# Nanobody replacements at the surface of a HAD hydrolase family protein

The nanobody covers a mixed surface on its target, a HAD hydrolase family protein from Eubacteriales: a hydrophobic stretch of β-strand, neighbouring helices, and loops bearing both aliphatic and charged side chains. All structures are models, and every gain, loss or preservation of binding is computed rather than measured.

Target sequence: MSAKALFLDLDGTLLNDQKEITPGNRAAIEAALAAGHQVVITTGRPLVSAREQARRLGIPIENTVAAGDAANDLSMLRAAGVGVAMCNGTDEAKAAADAVTCRDNNHDGIAEIIEKYLVHR

Starting nanobody: QVQLAESGGGLVQPGGSLRLSCSASGGDTLFFTMGWYRQAPGKQRELVASINLYNPFDTNYADSVKGRFTISRDNVEKRVYLEMNNLKPEDTAVYYCNAGDVKNEYWGQGTQVTVSS

Computed backbone of the complex, before any changes:
């Protein structure tokens, strides 16, 4: 199984409205790491582009997944092999993405992404 | 309950090398940062190096250790390493593992590094 990289934003994406990580999202991230995938968590604007991060990780851009909710995520949503907007995200984020989650940041939206694109059942 | 366990300290001659290791266990949290602080006798605890566990290119080093120390991480094992090369007597200190999640900061018990001829 080829290693993939998940790029995700913190606020509105990984963190719920109480600024916590839901147990489902935490467990899913741990499962992705155990399966040999990379998870990159950004805090606001990334220091380098998603393309450059993929290059440094040794992962083809087509094997990347990005998750985001707002305008600061547009570049990574467009650049990743699969861009996924959170359903609680802005219309701009949804328009830039290839897919939109069914679950929001409060209800394991990142776990949904990981199960669909990284760690299949 | 989060616990941090350090290892790898010891006595080494000037110019020598050591590798510190820290593992995190317990709790139901994700650590975003891990790193190392040090405290020499009579001095304040100071940052040595830190790394973002979910962005390994996001590192921070004290000026006094740049080029000599390298921090790295293993997210699967929840572990961080500090590779210390070209050690000097002024690097002598207790080295503490530090970890942070979104809300809290955690500390290890410390491991002694002594650089002496």

Numbering is sequential along each chain and follows no antibody scheme. In the starting model, CDR1 lies against target L10, I21 and R26, while CDR2 covers target V39 to I41, R56 and L57. The framework meets target E30 and L33, and CDR3 reaches target E20. Replacements are all in the nanobody, and each variant is made from and compared with the running best, initially the starting design.

## The CDR1 edge and the target strand

D28E lengthens a CDR1 aspartate that only grazes target R26. Predicted binding is essentially unchanged, and the replacement is not kept. The glutamate forms a salt bridge with R26, but an exposed ion pair may gain little over contact with water.

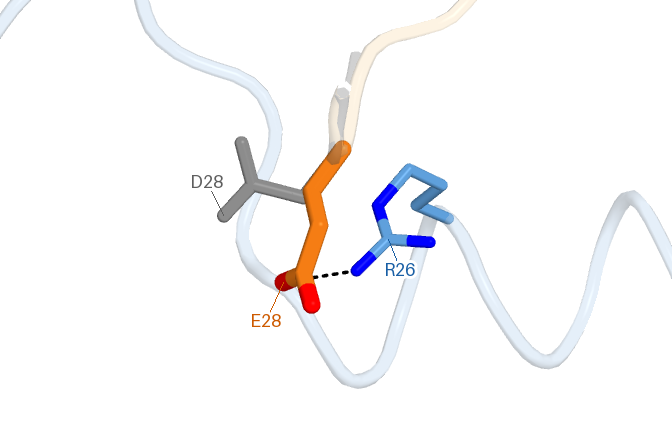
D28E beside target R26, with the old side chain gray, the new one orange and target residues blue. Each close-up shows one of several predicted models, with close polar atoms joined by dashes; the text follows the consensus of the predictions, so the two can differ.

D28S puts a small, neutral side chain at the same spot near target R26. The variant is predicted to bind more weakly, and its placement is uncertain. Losing the negative charge may remove a loose attraction to the arginine.

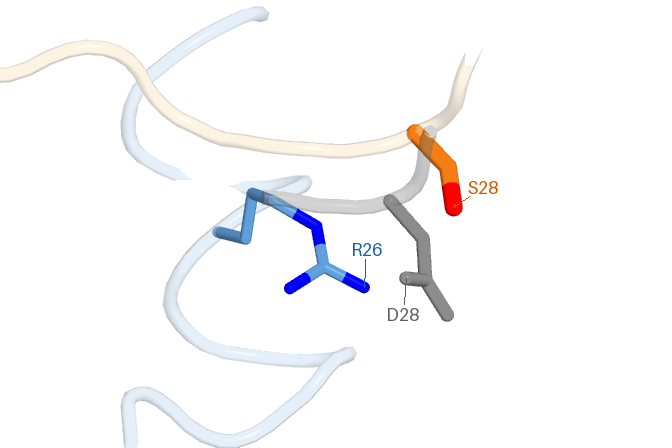
D28S beside target R26.

T29S+L30F+Y54S alters two loops. Nanobody T29 brushes target R26, L30 rests on target I21 and R26, and Y54 covers target V39 and I41, with a backbone-to-backbone hydrogen bond to I41. Predicted binding is greatly reduced, and no reliable complex emerges. Removing the ring from the strand is a plausible cause, but the three effects cannot be separated.

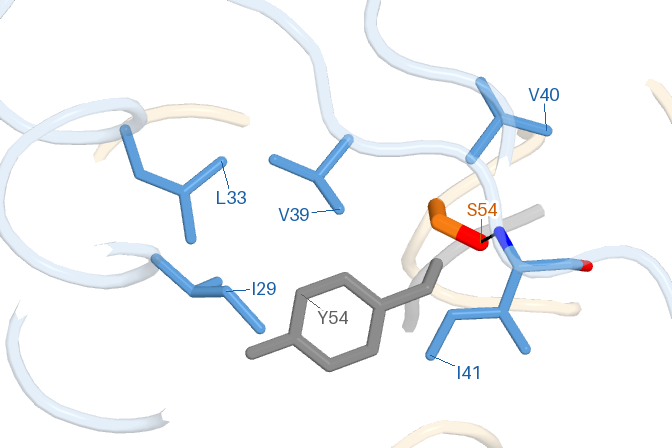
Y54S with target I29, L33, V39, V40 and I41.

T29I, on its own, replaces the threonine that brushes target R26. Predicted binding is reduced. The binding mode is unresolved, although a larger, nonpolar side chain may suit this charged neighbourhood poorly.

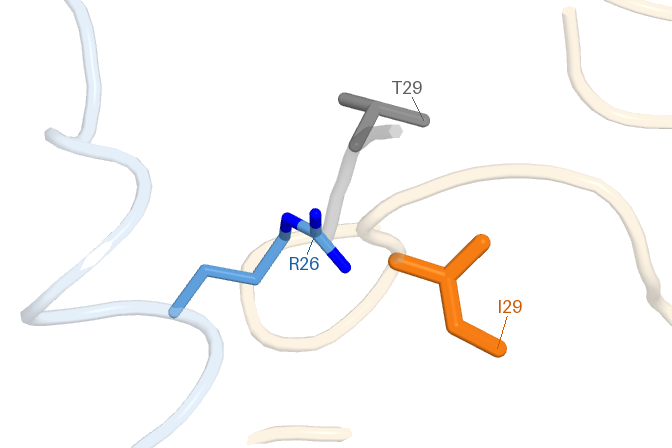
T29I beside target R26, overlaid on the earlier design's pose.

N55R changes the CDR2 asparagine lying against target V40. This variant is predicted to bind much more weakly and cannot be placed with confidence. A long, charged side chain may be hard to accommodate against the hydrophobic strand.

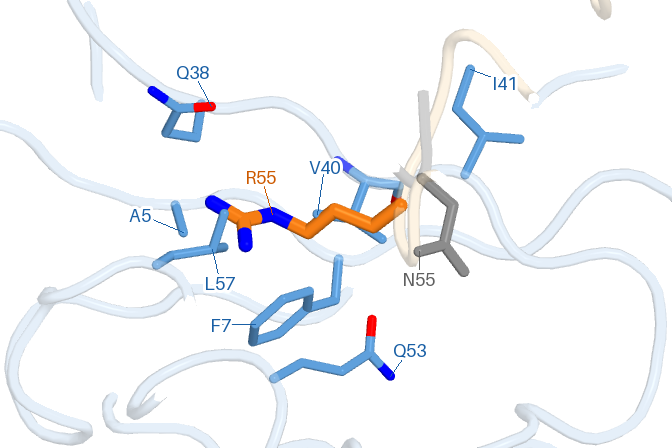
N55R near target Q38, V40, I41, Q53 and L57, overlaid on the earlier design's pose.

D28W exchanges the aspartate at the fringe of target R26 for a large aromatic. Predicted binding is sharply reduced, with no dependable pose. Tryptophan can stack against arginine, but here that possibility apparently does not offset the lost charge and added bulk.

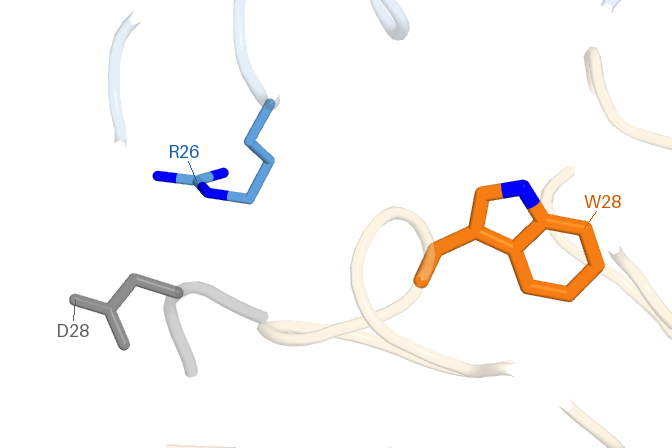
D28W beside target R26, overlaid on the earlier design's pose.

## The hydrophobic patch and CDR3

F32Y adds a hydroxyl to the CDR1 ring that contacts target L10 and I21. The variant is predicted to bind more weakly. Its pose is uncertain, but extra length and polarity are probably unwelcome among these aliphatic side chains.

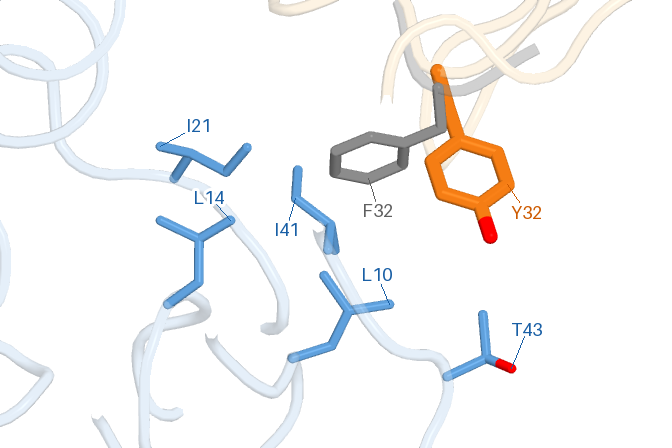
F32Y among target L10, L14, I21, I41 and T43.

G100K replaces a CDR3 glycine that has no persistent target contact. Predicted binding is improved, and this variant becomes the running best. The lysine makes no lasting contact either, but nanobody V102 now meets target L15, and D28 forms a salt bridge with target R26. Replacing a flexible glycine may steady the loop, an indirect effect that the contacts cannot confirm.

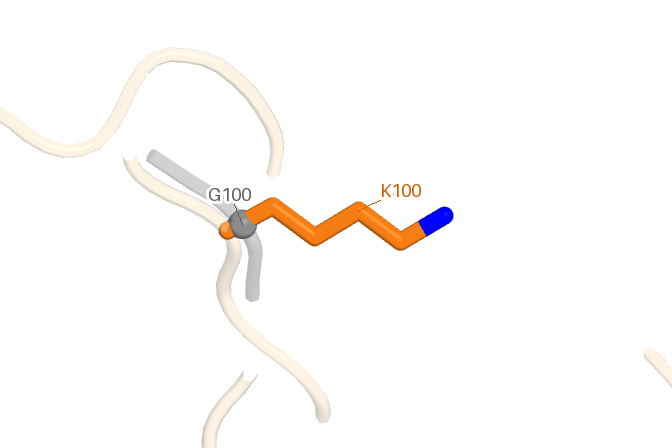
G100K, with no target residue close enough to be drawn.

F32L shrinks the side chain that, in the running best, touches target L10, I21 and I41. Predicted binding is greatly improved, and F32L is carried forward with G100K. The leucine itself only skims I41, while CDR2 gains contacts: N52 hydrogen-bonds to the target I41 backbone, Y54 reaches target V40, and N55 hydrogen-bonds to target Q53. The smaller residue may let CDR2 settle closer, which also fits the result with tyrosine.

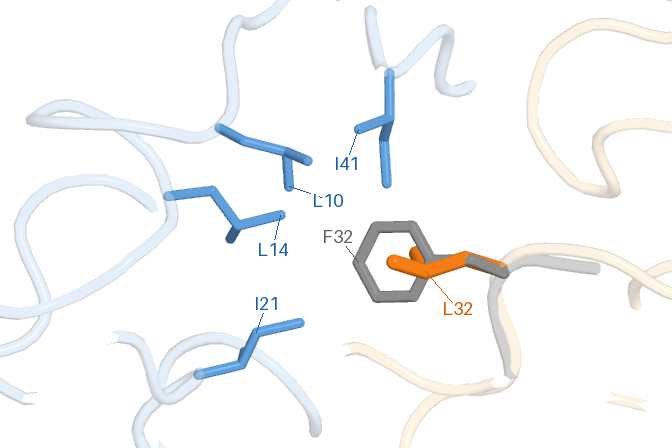
F32L among target L10, L14, I21 and I41.

## CDR2 and the neighbouring CDR1 loop

Y54F removes the hydroxyl from a ring that now contacts target I29, L33 and V39 to I41. Predicted binding is reduced, so tyrosine stays in the running best. Phenylalanine retains the backbone bond to I41 and most of the packing, but not the contact with V40. Nanobody N52 and N55 lose their hydrogen bonds to the target, and N55 also leaves V40, suggesting a shift of the whole loop.

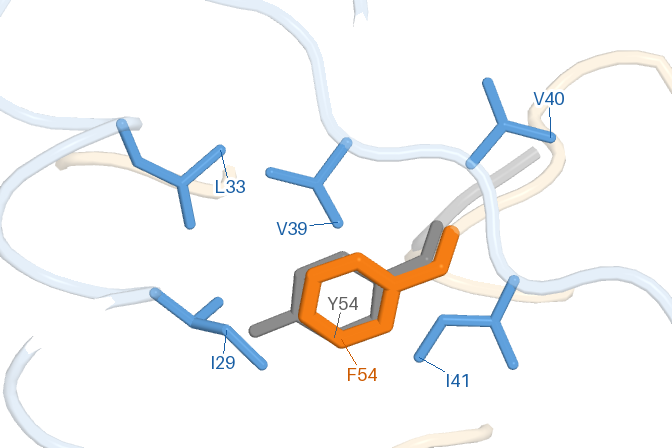
Y54F with target I29, L33, V39, V40 and I41.

D28T replaces an aspartate that is again only lightly in contact with target R26. The variant is predicted to bind far more weakly. The threonine backbone hydrogen-bonds to R26, yet nanobody Y54 loses target I29, L33 and V40. A local bond thus seems to come at the expense of packing elsewhere.

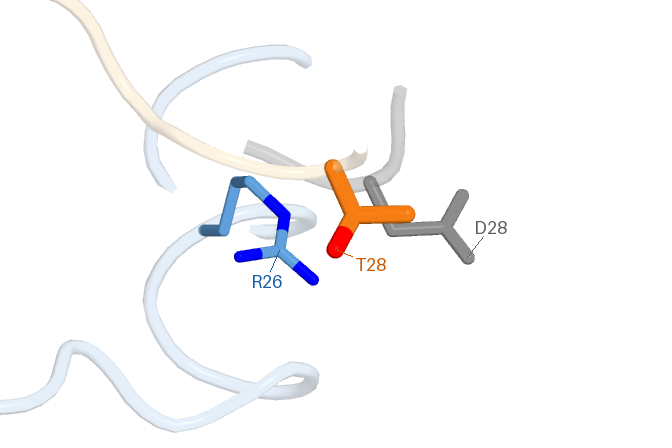
D28T beside target R26.

T33A+L53M+Y54F changes two nanobody residues without stable target contacts, together with the tyrosine spanning the target strand and helix. This combination is predicted to bind more tightly, and all three replacements enter the running best. Nanobody A33 and M53 make no steady contacts, while F54 covers target I29, L33, V39 and I41 and keeps the backbone bond. Since Y54F alone is unfavourable in the same background, the gain probably depends on one or both partners, perhaps through loop shape.

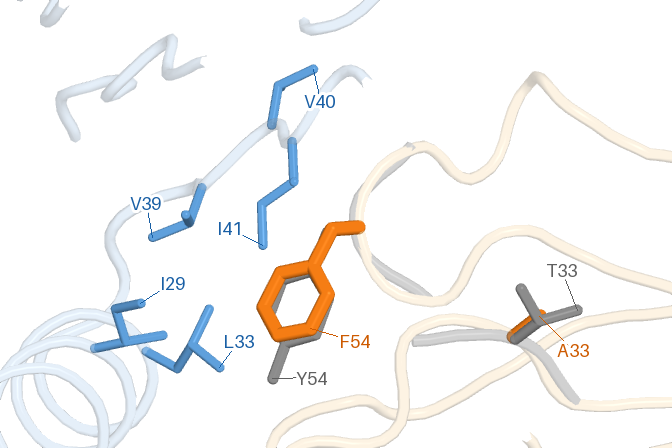
Y54F and T33A, with target I29, L33, V39, V40 and I41.

F31I replaces a CDR1 ring that has no consistent contact with the target. Predicted binding is about the same, and the running best keeps F31. Isoleucine also makes no steady contact, which likely explains the tolerance.

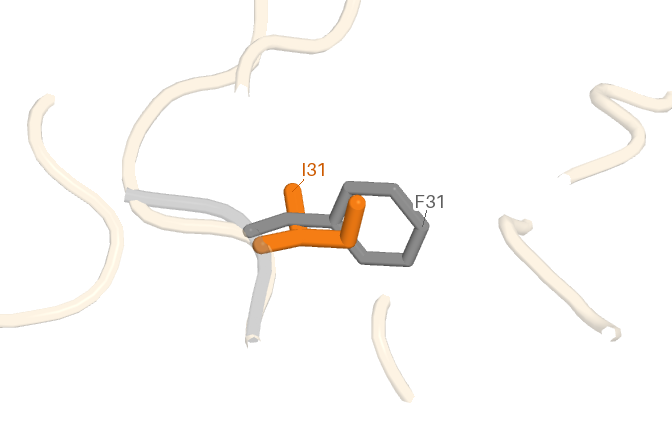
F31I, with no target residue close enough to be drawn.

D28W+L32A+F54E alters the aspartate near target R26, the leucine now resting on target L10, and the ring over target I29, L33, V39 and I41. Predicted binding is greatly reduced, and the complex has no trustworthy model. D28W is already costly alone in the starting design. Shortening the leucine and putting a charge on the hydrophobic strand may add to the loss, but neither is tested separately.

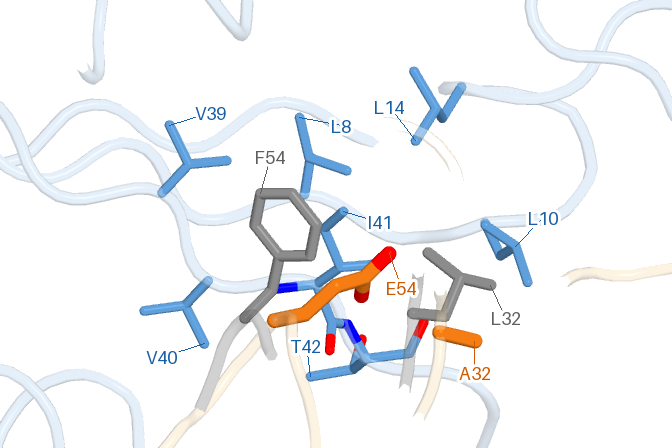
F54E and L32A near target L10, L14, V39, V40 and I41, overlaid on the earlier design's pose.

A33P changes the nanobody alanine that follows L32 and makes no regular target contact. The variant is predicted to bind much more weakly, with no clear pose. Proline restricts the backbone and lacks an amide hydrogen, so it may distort the base of CDR1.

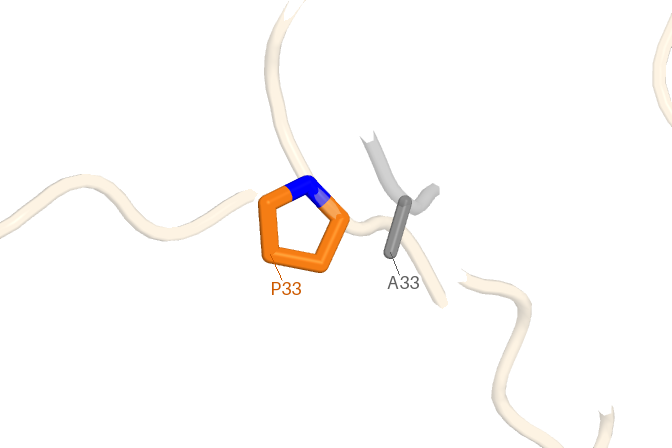
A33P, with no target residue close enough to be drawn.

## The helix face and the adjoining target loop

D28Y replaces the aspartate that skirts target R26. Predicted binding is reduced, although the tyrosine lies against the arginine. Only glutamate preserves predicted binding among the replacements at this position, suggesting that negative charge matters more than added contact.

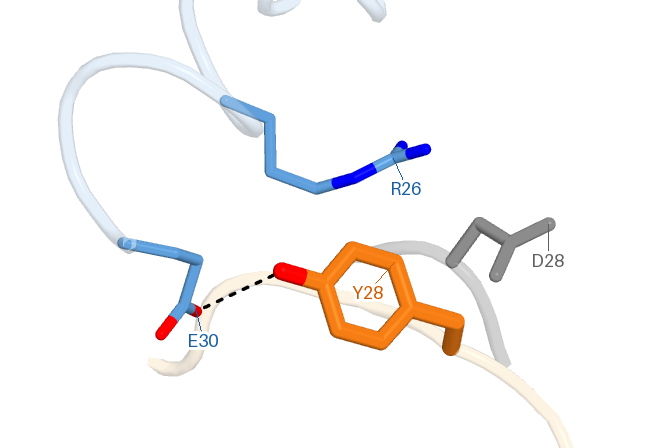
D28Y beside target R26 and E30.

L30I+N55S+K103R touches all three CDRs. Nanobody L30 contacts target I21, R26, I29 and E30, and N55 rests on target V40 and hydrogen-bonds to target Q53. Nanobody K103 packs and forms a salt bridge with target E20, and hydrogen-bonds to the target Q18 backbone. The variant is predicted to bind more weakly and is not kept. R103 preserves the lysine's interactions, whereas I30 loses E30 and S55 only brushes V40 and Q53. Those losses are the likelier causes, though neither is isolated.

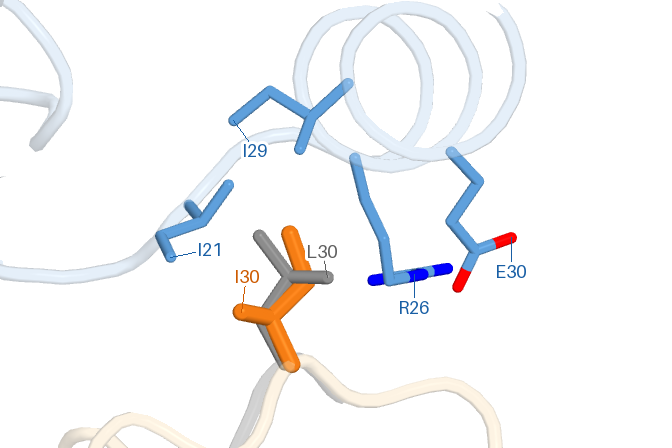
L30I with target I21, R26, I29 and E30.

## What the target asks of a binder

The overall best design carries F32L+T33A+L53M+Y54F+G100K. It is predicted to bind much more tightly than the starting nanobody, with a confidently modelled interface.

Final sequence: QVQLAESGGGLVQPGGSLRLSCSASGGDTLFLAMGWYRQAPGKQRELVASINMFNPFDTNYADSVKGRFTISRDNVEKRVYLEMNNLKPEDTAVYYCNAKDVKNEYWGQGTQVTVSS

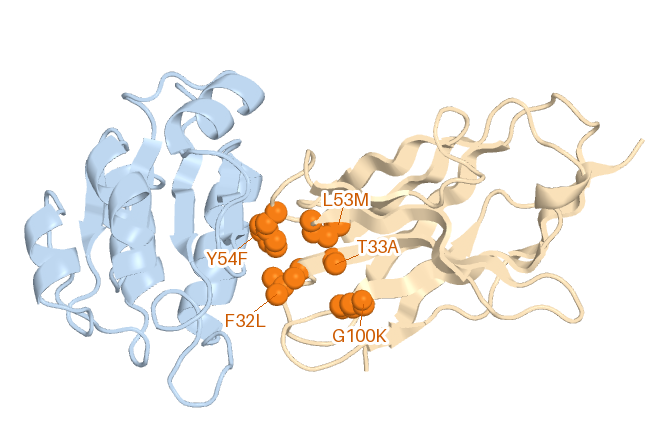
The final complex, with the target pale blue, the nanobody pale orange and side chains that differ from the start as orange spheres.

The predictions favor a hydrophobic centre. An aromatic at nanobody position 54 covers target I29, L33, V39 and I41 and bonds to the strand backbone, with phenylalanine favourable only alongside T33A+L53M. Leucine suits position 32 near target L10, and L30 spans target I21 and the adjacent helix. Asparagine at 55 combines packing against target V40 with a hydrogen bond to target Q53.

Around this centre, the models retain nanobody F57 against target R56 and L57, N75 and V76 against target L33, and V102 against target L15 and I21, although none is varied. Charges are complementary at the rim: nanobody K78 pairs with target E30, a basic residue at 103 pairs with target E20, and an acid is preferred at 28 near target R26. Lysine is favoured over glycine at 100 despite making no steady contact.

The predictions argue against neutral replacements at 28, isoleucine at 29, aromatic bulk at 32, proline at 33 and arginine at 55. Small polar or charged residues at 54 also look unfavourable, though they appear only in combinations.